# A nanobody interface on a DUF3310 domain-containing protein

The surface covered by this nanobody, on a bacterial DUF3310 domain-containing protein, was largely helical. It mixed hydrophobic side chains with acidic and basic ones and took in two stretches of loop. All structures and effects on binding described here came from computational prediction, not from laboratory measurement.

Target sequence: MPDSAQQHDIIEKSPHYNTRSVEAIHFIRHMDFATGNAFKYIWRFGLKDTTGLERGKRNYYIKNALIYRPNFVSEDVGYCMIRMLSAMAEEFERDQFELLVALISASMGDYELLIARARQLELFPIAAEHLLLNGG

Starting nanobody sequence: QGQLVESGGGLVQPGGSLRLSCADAGSNFEKHLHAWYRQAPGKERELVARIILDVFEYYADFVKGRFTISRDNAKSTLYLQMNSLKPEDTAMYYCARLEYGNPRATYYWGQGTRVTVSA

Co-folded model of the target and the binder:
């Protein structure tokens, strides 16, 4: 029996399975666990949640990032990521795109945009807003 | 010392327009992030708009399409075009340069320019 794993992989990587001009991994590989996972869920599912599980995972990682404030991404790499994402801006819903930029900025050490977007979009219940205020 | 100098503020009627300018005499203007903040009497300073690398612009919700941030890299100057001004826009307006650092970003502020919108 031929090895079906190789054939299966080729079929799954056909051009018709990619809906974006650039894959999310080219951003996520530079990011810490919290901002990277938040970025992944926003990229794939946006802010319009068809199930509570994806929204819950997204919000968990944003909360984790706001608590620990990682800054794994250097200025030069982060600027390249922002330029690349901005060239794709029309591939995303507006709120989705802005939050993706906010997450890149956060991974560079600037959490002001992420906090502002989280408040504006009411991504957290009122009790969770206490954490955002204490973080800055 | 701060090397950011704002200008263009003044007294306008509701519905009027102003264009604020901020000369940033520091080196590497185009590589920095720039923003406009405002502070009304008795209130905390708040972000109005931010421009990142001439490719991304953020606006606070209270702006609601009335303001436009821009910059001219050749003149090392940041701008805020303010249209459809309302009395609640009355504030001291500050430009800022953000420089990333470890562990935290450093903000450099101008002295501000006053905008008064009165009926």
């Amino acid at each position: 029996m031929p090895d079906s794993a190789q054939q299966h992989d080729i079929i799954e990587k056909s051009p018709h399975y990619n809906t974006r001009s650039v894959e999310a991994i080219h951003f996520i590989r530079h990011m810490d666990f919290a901002t990277g996972n938040a970025f992944k869920y926003i990229w794939r599912f946006g802010l319009k949640d068809t199930t509570g599980l994806e929204r819950g995972k997204r919000n968990y990682y944003i909360k984790n990032a706001l608590i620990y404030r990682p800054n794994f991404v250097s200025e030069d790499v982060g600027y390249c990521m922002i330029r690349m994402l901005s060239a794709m801006a029309e591939e995303f819903e507006r709120d989705q795109f802005e939050l993706l930029v906010a997450l890149i900025s956060a991974s560079m050490g600037d959490y002001e945009l992420l906090i502002a977007r989280a408040r504006q979009l009411e991504l957290f219940p009122i009790a969770a807003e206490h954490l955002l205020l204490n973080g800055g | 010392q701060g090397q950011l100098v704002e200008s263009g503020g003044g007294l306008v009627q509701p519905g009027g327009s102003l264009r604020l300018s901020c000369a940033d005499a520091g080196s590497n203007f185009e590589k920095h992030l720039h923003a406009w903040y405002r502070q009304a009497p008795g209130k905390e300073r708040e972000l109005v708009a931010r421009i990142i690398l001439d490719v991304f612009e953020y606006y606070a919700d209270f702006v609601k399409g009335r303001f436009t941030i821009s910059r001219d890299n050749a003149k090392s100057t940041l701008y805020l075009q303010m249209n459809s001004l309302k009395p609640e826009d009355t504030a001291m307006y500050y430009c800022a340069r953000l420089e990333y650092g470890n562990p935290r970003a450093t903000y450099y502020w101008g002295q501000g320019t006053r905008v008064t919108v009165s009926a």

Residues were numbered sequentially along each chain, without an antibody numbering scheme. Each round compared one substitution with the working design, the best variant up to that point.

## CDR2 and the target's helical face

The first round changed R to T at position 50, in CDR2, where the arginine formed salt bridges with target D110 and E112. The variant was predicted to be far less able to bind, and it could not be placed reliably on the target. A short, neutral threonine presumably could neither reach the acidic pair nor offset its charge.

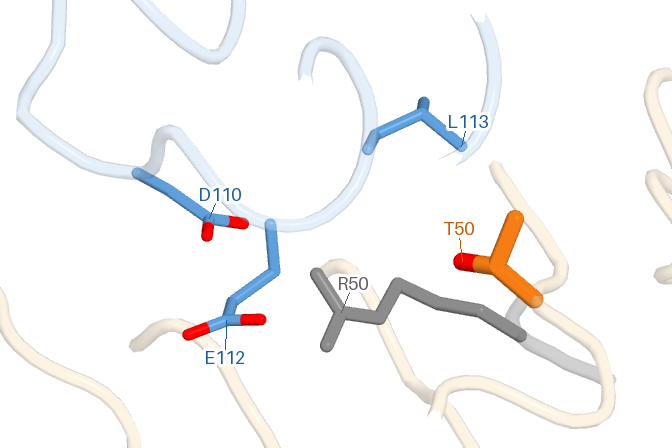
R to T at position 50, with the old side chain in gray, the new one in orange, and target D110, E112 and L113 in blue. Here and below, any dashes link polar atoms that lie close in one sampled model; the description keeps to bonds found in a majority of the models.

The next substitution was V to P at position 55, a CDR2 residue resting against target S86. This variant was computed to be a far weaker binder than the working design, with no dependable binding geometry. Proline restricts the backbone and lacks an amide hydrogen, so it may have distorted the loop.

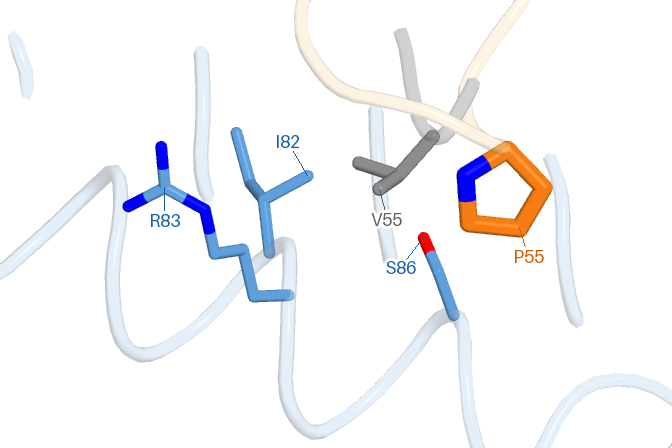
V to P at position 55, with the variant laid onto the earlier design's pose, beside target I82, R83 and S86.

Round three changed L to F at position 53, where the leucine lay against target Y79 and R83. The modelled complex was destabilized, and its arrangement became uncertain. Since both residues are hydrophobic, the likely difficulty was fitting a larger, rigid ring against the helix.

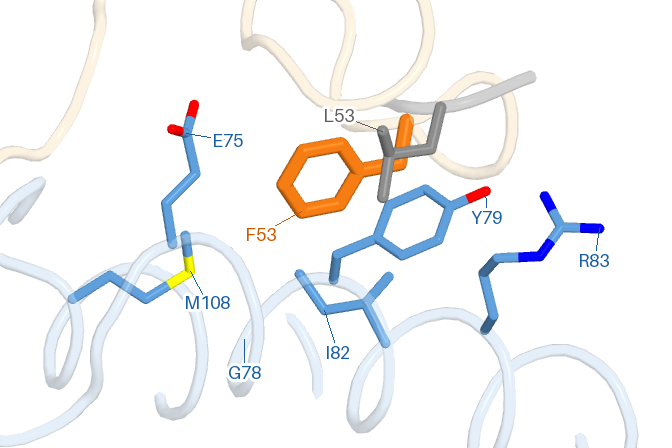
L to F at position 53, with target residues including Y79, I82 and R83.

## Peripheral contacts of CDR1 and CDR2

In CDR1, K to W at position 31 replaced a lysine that only grazed target E75 and Y79. Predicted engagement with the target fell sharply. No trustworthy placement emerged to explain the loss, although the bulky indole may have been hard to accommodate. The starting sequence remained the working design.

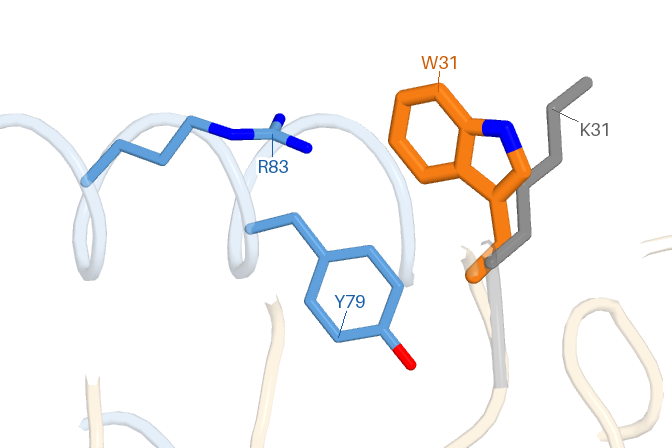
K to W at position 31, with the variant laid onto the earlier design's pose, near target Y79 and R83.

Round five changed E to T at position 57, a CDR2 site with no consistent target contact. The variant was expected to bind better and became the working design. The threonine made only glancing contact with target R94, which did not readily explain the gain. Its β-branched side chain may have favored the local extended backbone.

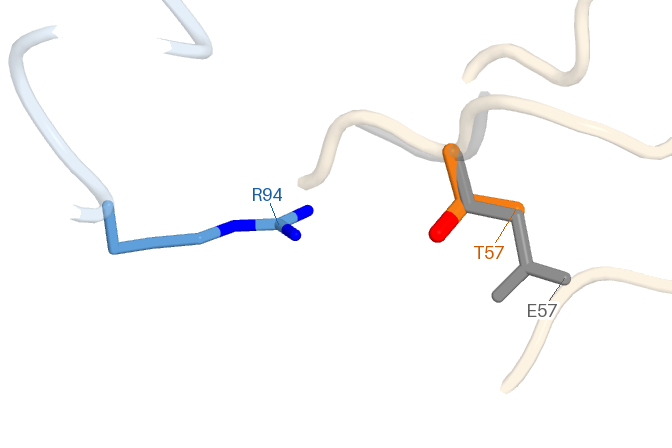
E to T at position 57, with target R94.

## CDR3 and CDR1 around target D110 and Y79

In CDR3, L to I at position 98 altered a residue that sat against target D110. The result was a far stronger predicted binder, and the substitution was carried forward. Isoleucine itself only brushed D110, but binder Y100 gained packing and a hydrogen bond with target S105, and the backbone of binder G101 gained a hydrogen bond to target N71. Moving the side-chain branch closer to the backbone probably helped indirectly, by adjusting how the rest of CDR3 was presented.

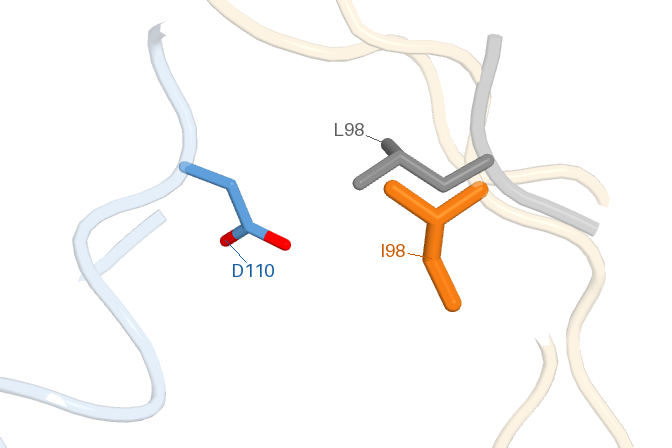
L to I at position 98, with target D110.

Round seven changed L to P at position 33, in CDR1, where the leucine by then touched target Y79 and D110 lightly. The modelled complex was stabilized, and proline joined the working design. It kept only a light contact with Y79, while nearby binder K31 settled against target E75 and Y79 and formed a salt bridge with E75. Binder Y58 lost its contact with target R117, and binder Y100 lost those with target S105. Proline may have held CDR1 in a shape whose benefit outweighed these losses.

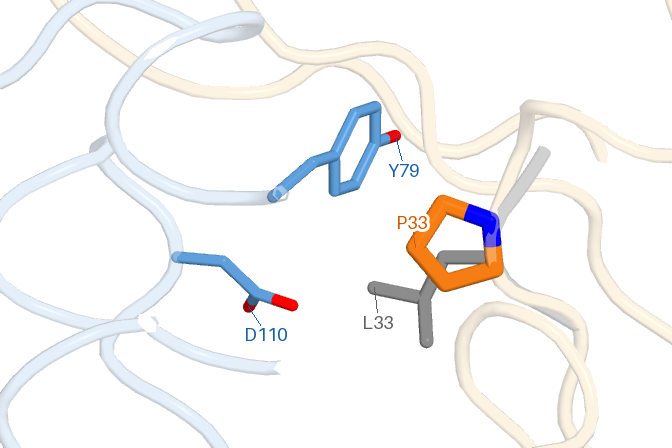
L to P at position 33, with target Y79 and D110.

## The CDR3 tip

The substitution of P to H at position 103 involved a residue whose backbone hydrogen-bonded to target N71. Predicted engagement stayed about level, so proline was retained. Histidine preserved that bond, added hydrogen bonds to the backbone of target N71 and V73, and lay against both residues and S74. Small gains appeared elsewhere, but the backbone bonds from binder G101 to target N71 and from binder A105 to target G109 disappeared. The changes seemed to cancel.

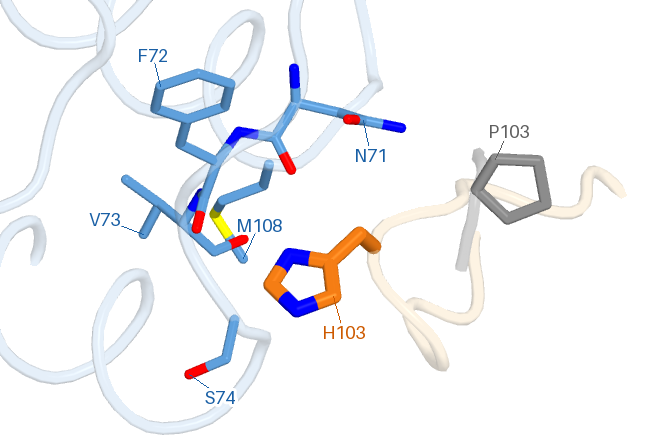
P to H at position 103, with the old binder laid onto the new pose, near target N71, V73 and S74.

## The hydrophobic patch and the target D110 loop

Round nine changed F to G at position 56, removing a CDR2 ring that nestled against target F97, E98 and V101. The variant was predicted to be far less capable of binding. Glycine made no lasting contact with the target, and new contacts from binder Y58 and Y100 did not compensate. Loss of buried hydrophobic surface was the likely cause, perhaps with added loop flexibility.

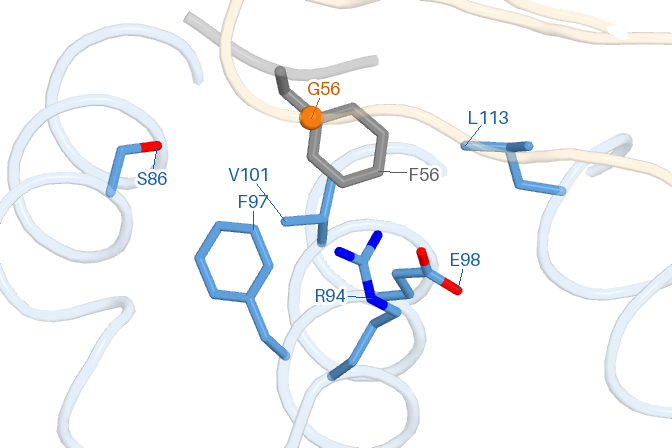
F to G at position 56, with target residues including F97, E98 and V101.

Next came I to Y at position 98, where the isoleucine just reached target D110. This variant was computed to bind more weakly than the working design. Tyrosine pressed against D110 and hydrogen-bonded to the backbone of target G109 and D110. However, binder A105 lost its contacts with those same residues, and framework D61 of the binder lost its hydrogen bond to target Q120. The large ring apparently made its contacts at the expense of existing ones.

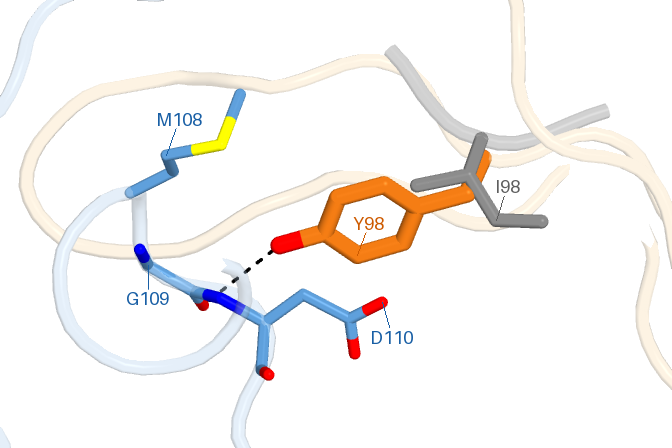
I to Y at position 98, with target M108, G109 and D110.

In CDR2, Y to F at position 58 removed the hydroxyl from a ring lying against target E98 and L113. Modelled stability was essentially unaffected, and tyrosine stayed. Phenylalanine kept both contacts and also reached target R117, which formed a salt bridge with binder D61. The hydroxyl therefore seemed dispensable in this setting.

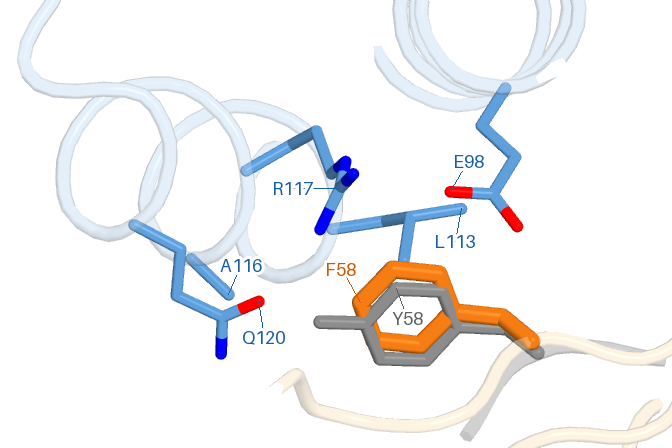
Y to F at position 58, with target residues including E98, L113 and R117.

Round twelve changed F to I at position 56, again replacing the ring that met target F97, E98 and V101. Predicted engagement declined. Isoleucine contacted target I82, S86, F97 and V101 but no longer packed against E98, and a hydrogen bond from the backbone of binder T57 to target R94 was lost. Hydrophobic character alone appeared insufficient without the flat shape of the phenyl ring.

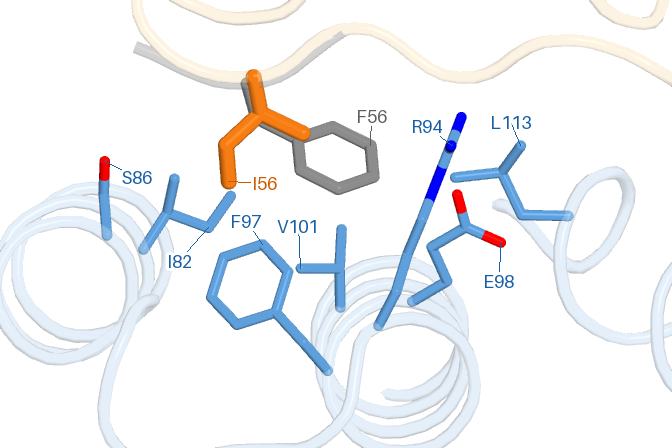
F to I at position 56, with target residues including I82, S86, F97 and V101.

## Side chains along the target helices

The substitution of K to Y at position 31 replaced a lysine that now rested on target E75 and Y79, with a salt bridge to the former and a backbone hydrogen bond to the latter. The variant was expected to bind about equally well, and lysine was kept. Tyrosine preserved the packing and the backbone bond, exchanging the salt bridge for hydrogen bonds to target E75 and D76. A positive charge thus seemed unnecessary. The contrast with tryptophan could have reflected size or polarity, though that substitution was made in an earlier working design.

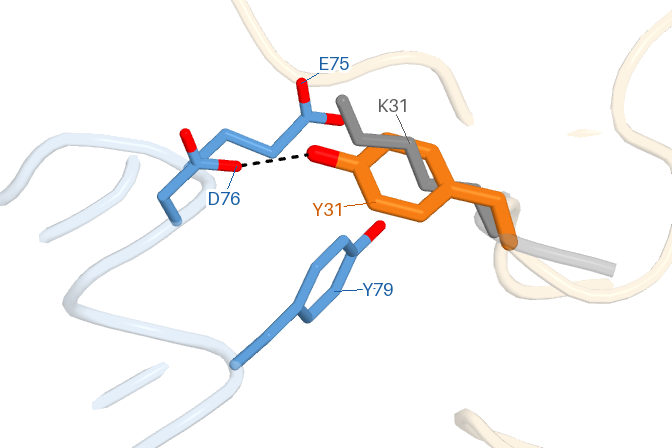
K to Y at position 31, with target E75, D76 and Y79.

Round fourteen changed F to W at position 56, enlarging the ring set against target F97, E98 and V101. The variant was a weaker predicted binder. Tryptophan retained those contacts and added target L113 but, as with isoleucine, the backbone bond from binder T57 to target R94 was lost. The larger ring may have displaced the neighboring backbone.

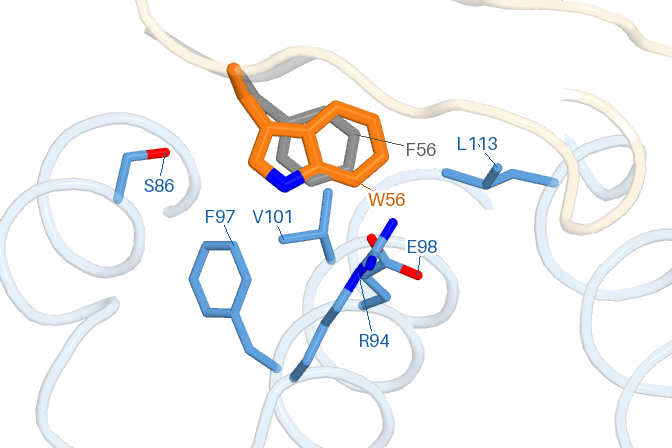
F to W at position 56, with target residues including R94, F97, E98, V101 and L113.

## CDR3 and the target loops

The change of I to H at position 98 put a polar ring where isoleucine lightly touched target D110. The modelled complex was destabilized, even though histidine packed against D110 and hydrogen-bonded to it. The contacts did not explain this result. Taken with leucine and tyrosine, it suggested that shaping CDR3 mattered more here than direct contact.

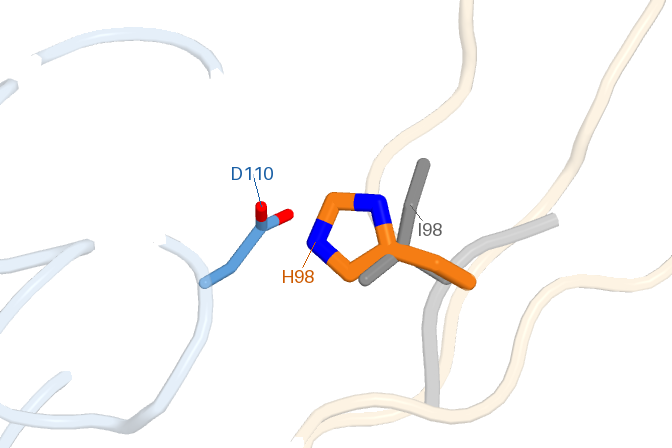
I to H at position 98, with target D110.

Round sixteen changed P to R at position 103, where the proline backbone bonded to target N71. Predicted engagement remained about steady, and the working design was unchanged. Arginine kept the bond and added packing against N71, while binder P33 and Y100 gained contacts with target Y79 and D110, respectively. As with histidine at this position, the backbone bonds of binder G101 and A105 to the target were lost, suggesting another even exchange.

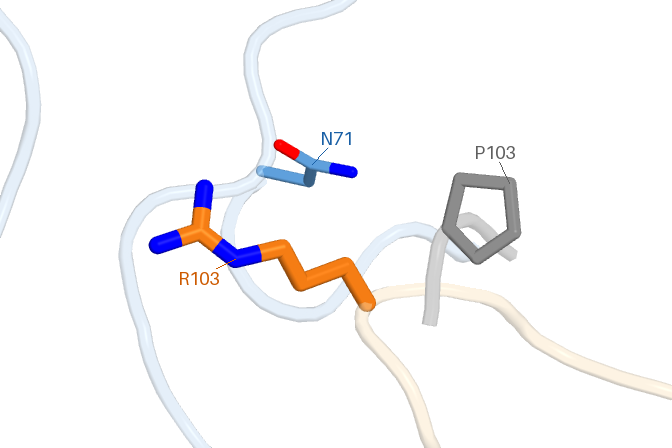
P to R at position 103, with the old binder laid onto the new pose, beside target N71.

## The interface as a whole

The best design of the series combined L to P at position 33, E to T at position 57 and L to I at position 98. It was predicted to bind far better than the starting nanobody, and its interface was modelled with confidence.

Final nanobody sequence: QGQLVESGGGLVQPGGSLRLSCADAGSNFEKHPHAWYRQAPGKERELVARIILDVFTYYADFVKGRFTISRDNAKSTLYLQMNSLKPEDTAMYYCARIEYGNPRATYYWGQGTRVTVSA

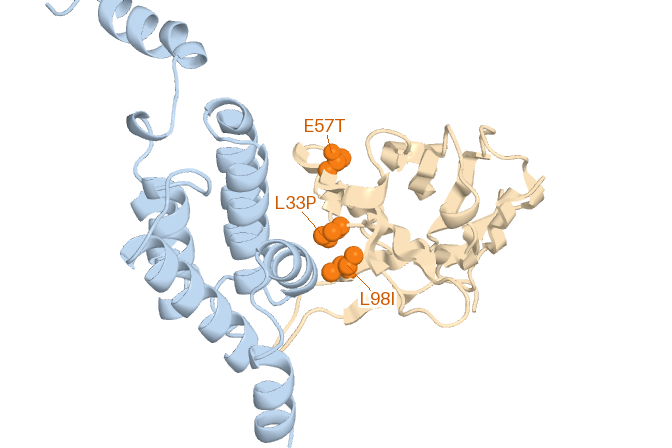
The whole final complex, with the target in pale blue, the binder in pale orange, and side chains that differ from the start as orange spheres.

The predictions favored a binder anchored through CDR2, with arginine at position 50 to pair with target D110, leucine at 53 against target Y79 and R83, valine at 55 against target S86, and phenylalanine at 56 on target F97, E98 and V101. CDR3 extended the interface through Y100, which was never varied, and through backbone hydrogen bonds to target N71 and G109. Around these contacts, the predictions preferred proline at binder position 33, threonine at 57 and isoleucine at 98, compact residues that probably acted through loop conformation.

There was latitude for lysine or tyrosine at binder position 31, tyrosine or phenylalanine at 58, and proline, histidine or arginine at 103. The predictions disfavored tryptophan at 31, threonine at 50, phenylalanine at 53, proline at 55, either ring tried at 98, and both smaller and larger replacements at 56. On this surface, extra contacts from a single side chain brought no predicted benefit when they came at the cost of existing backbone hydrogen bonds.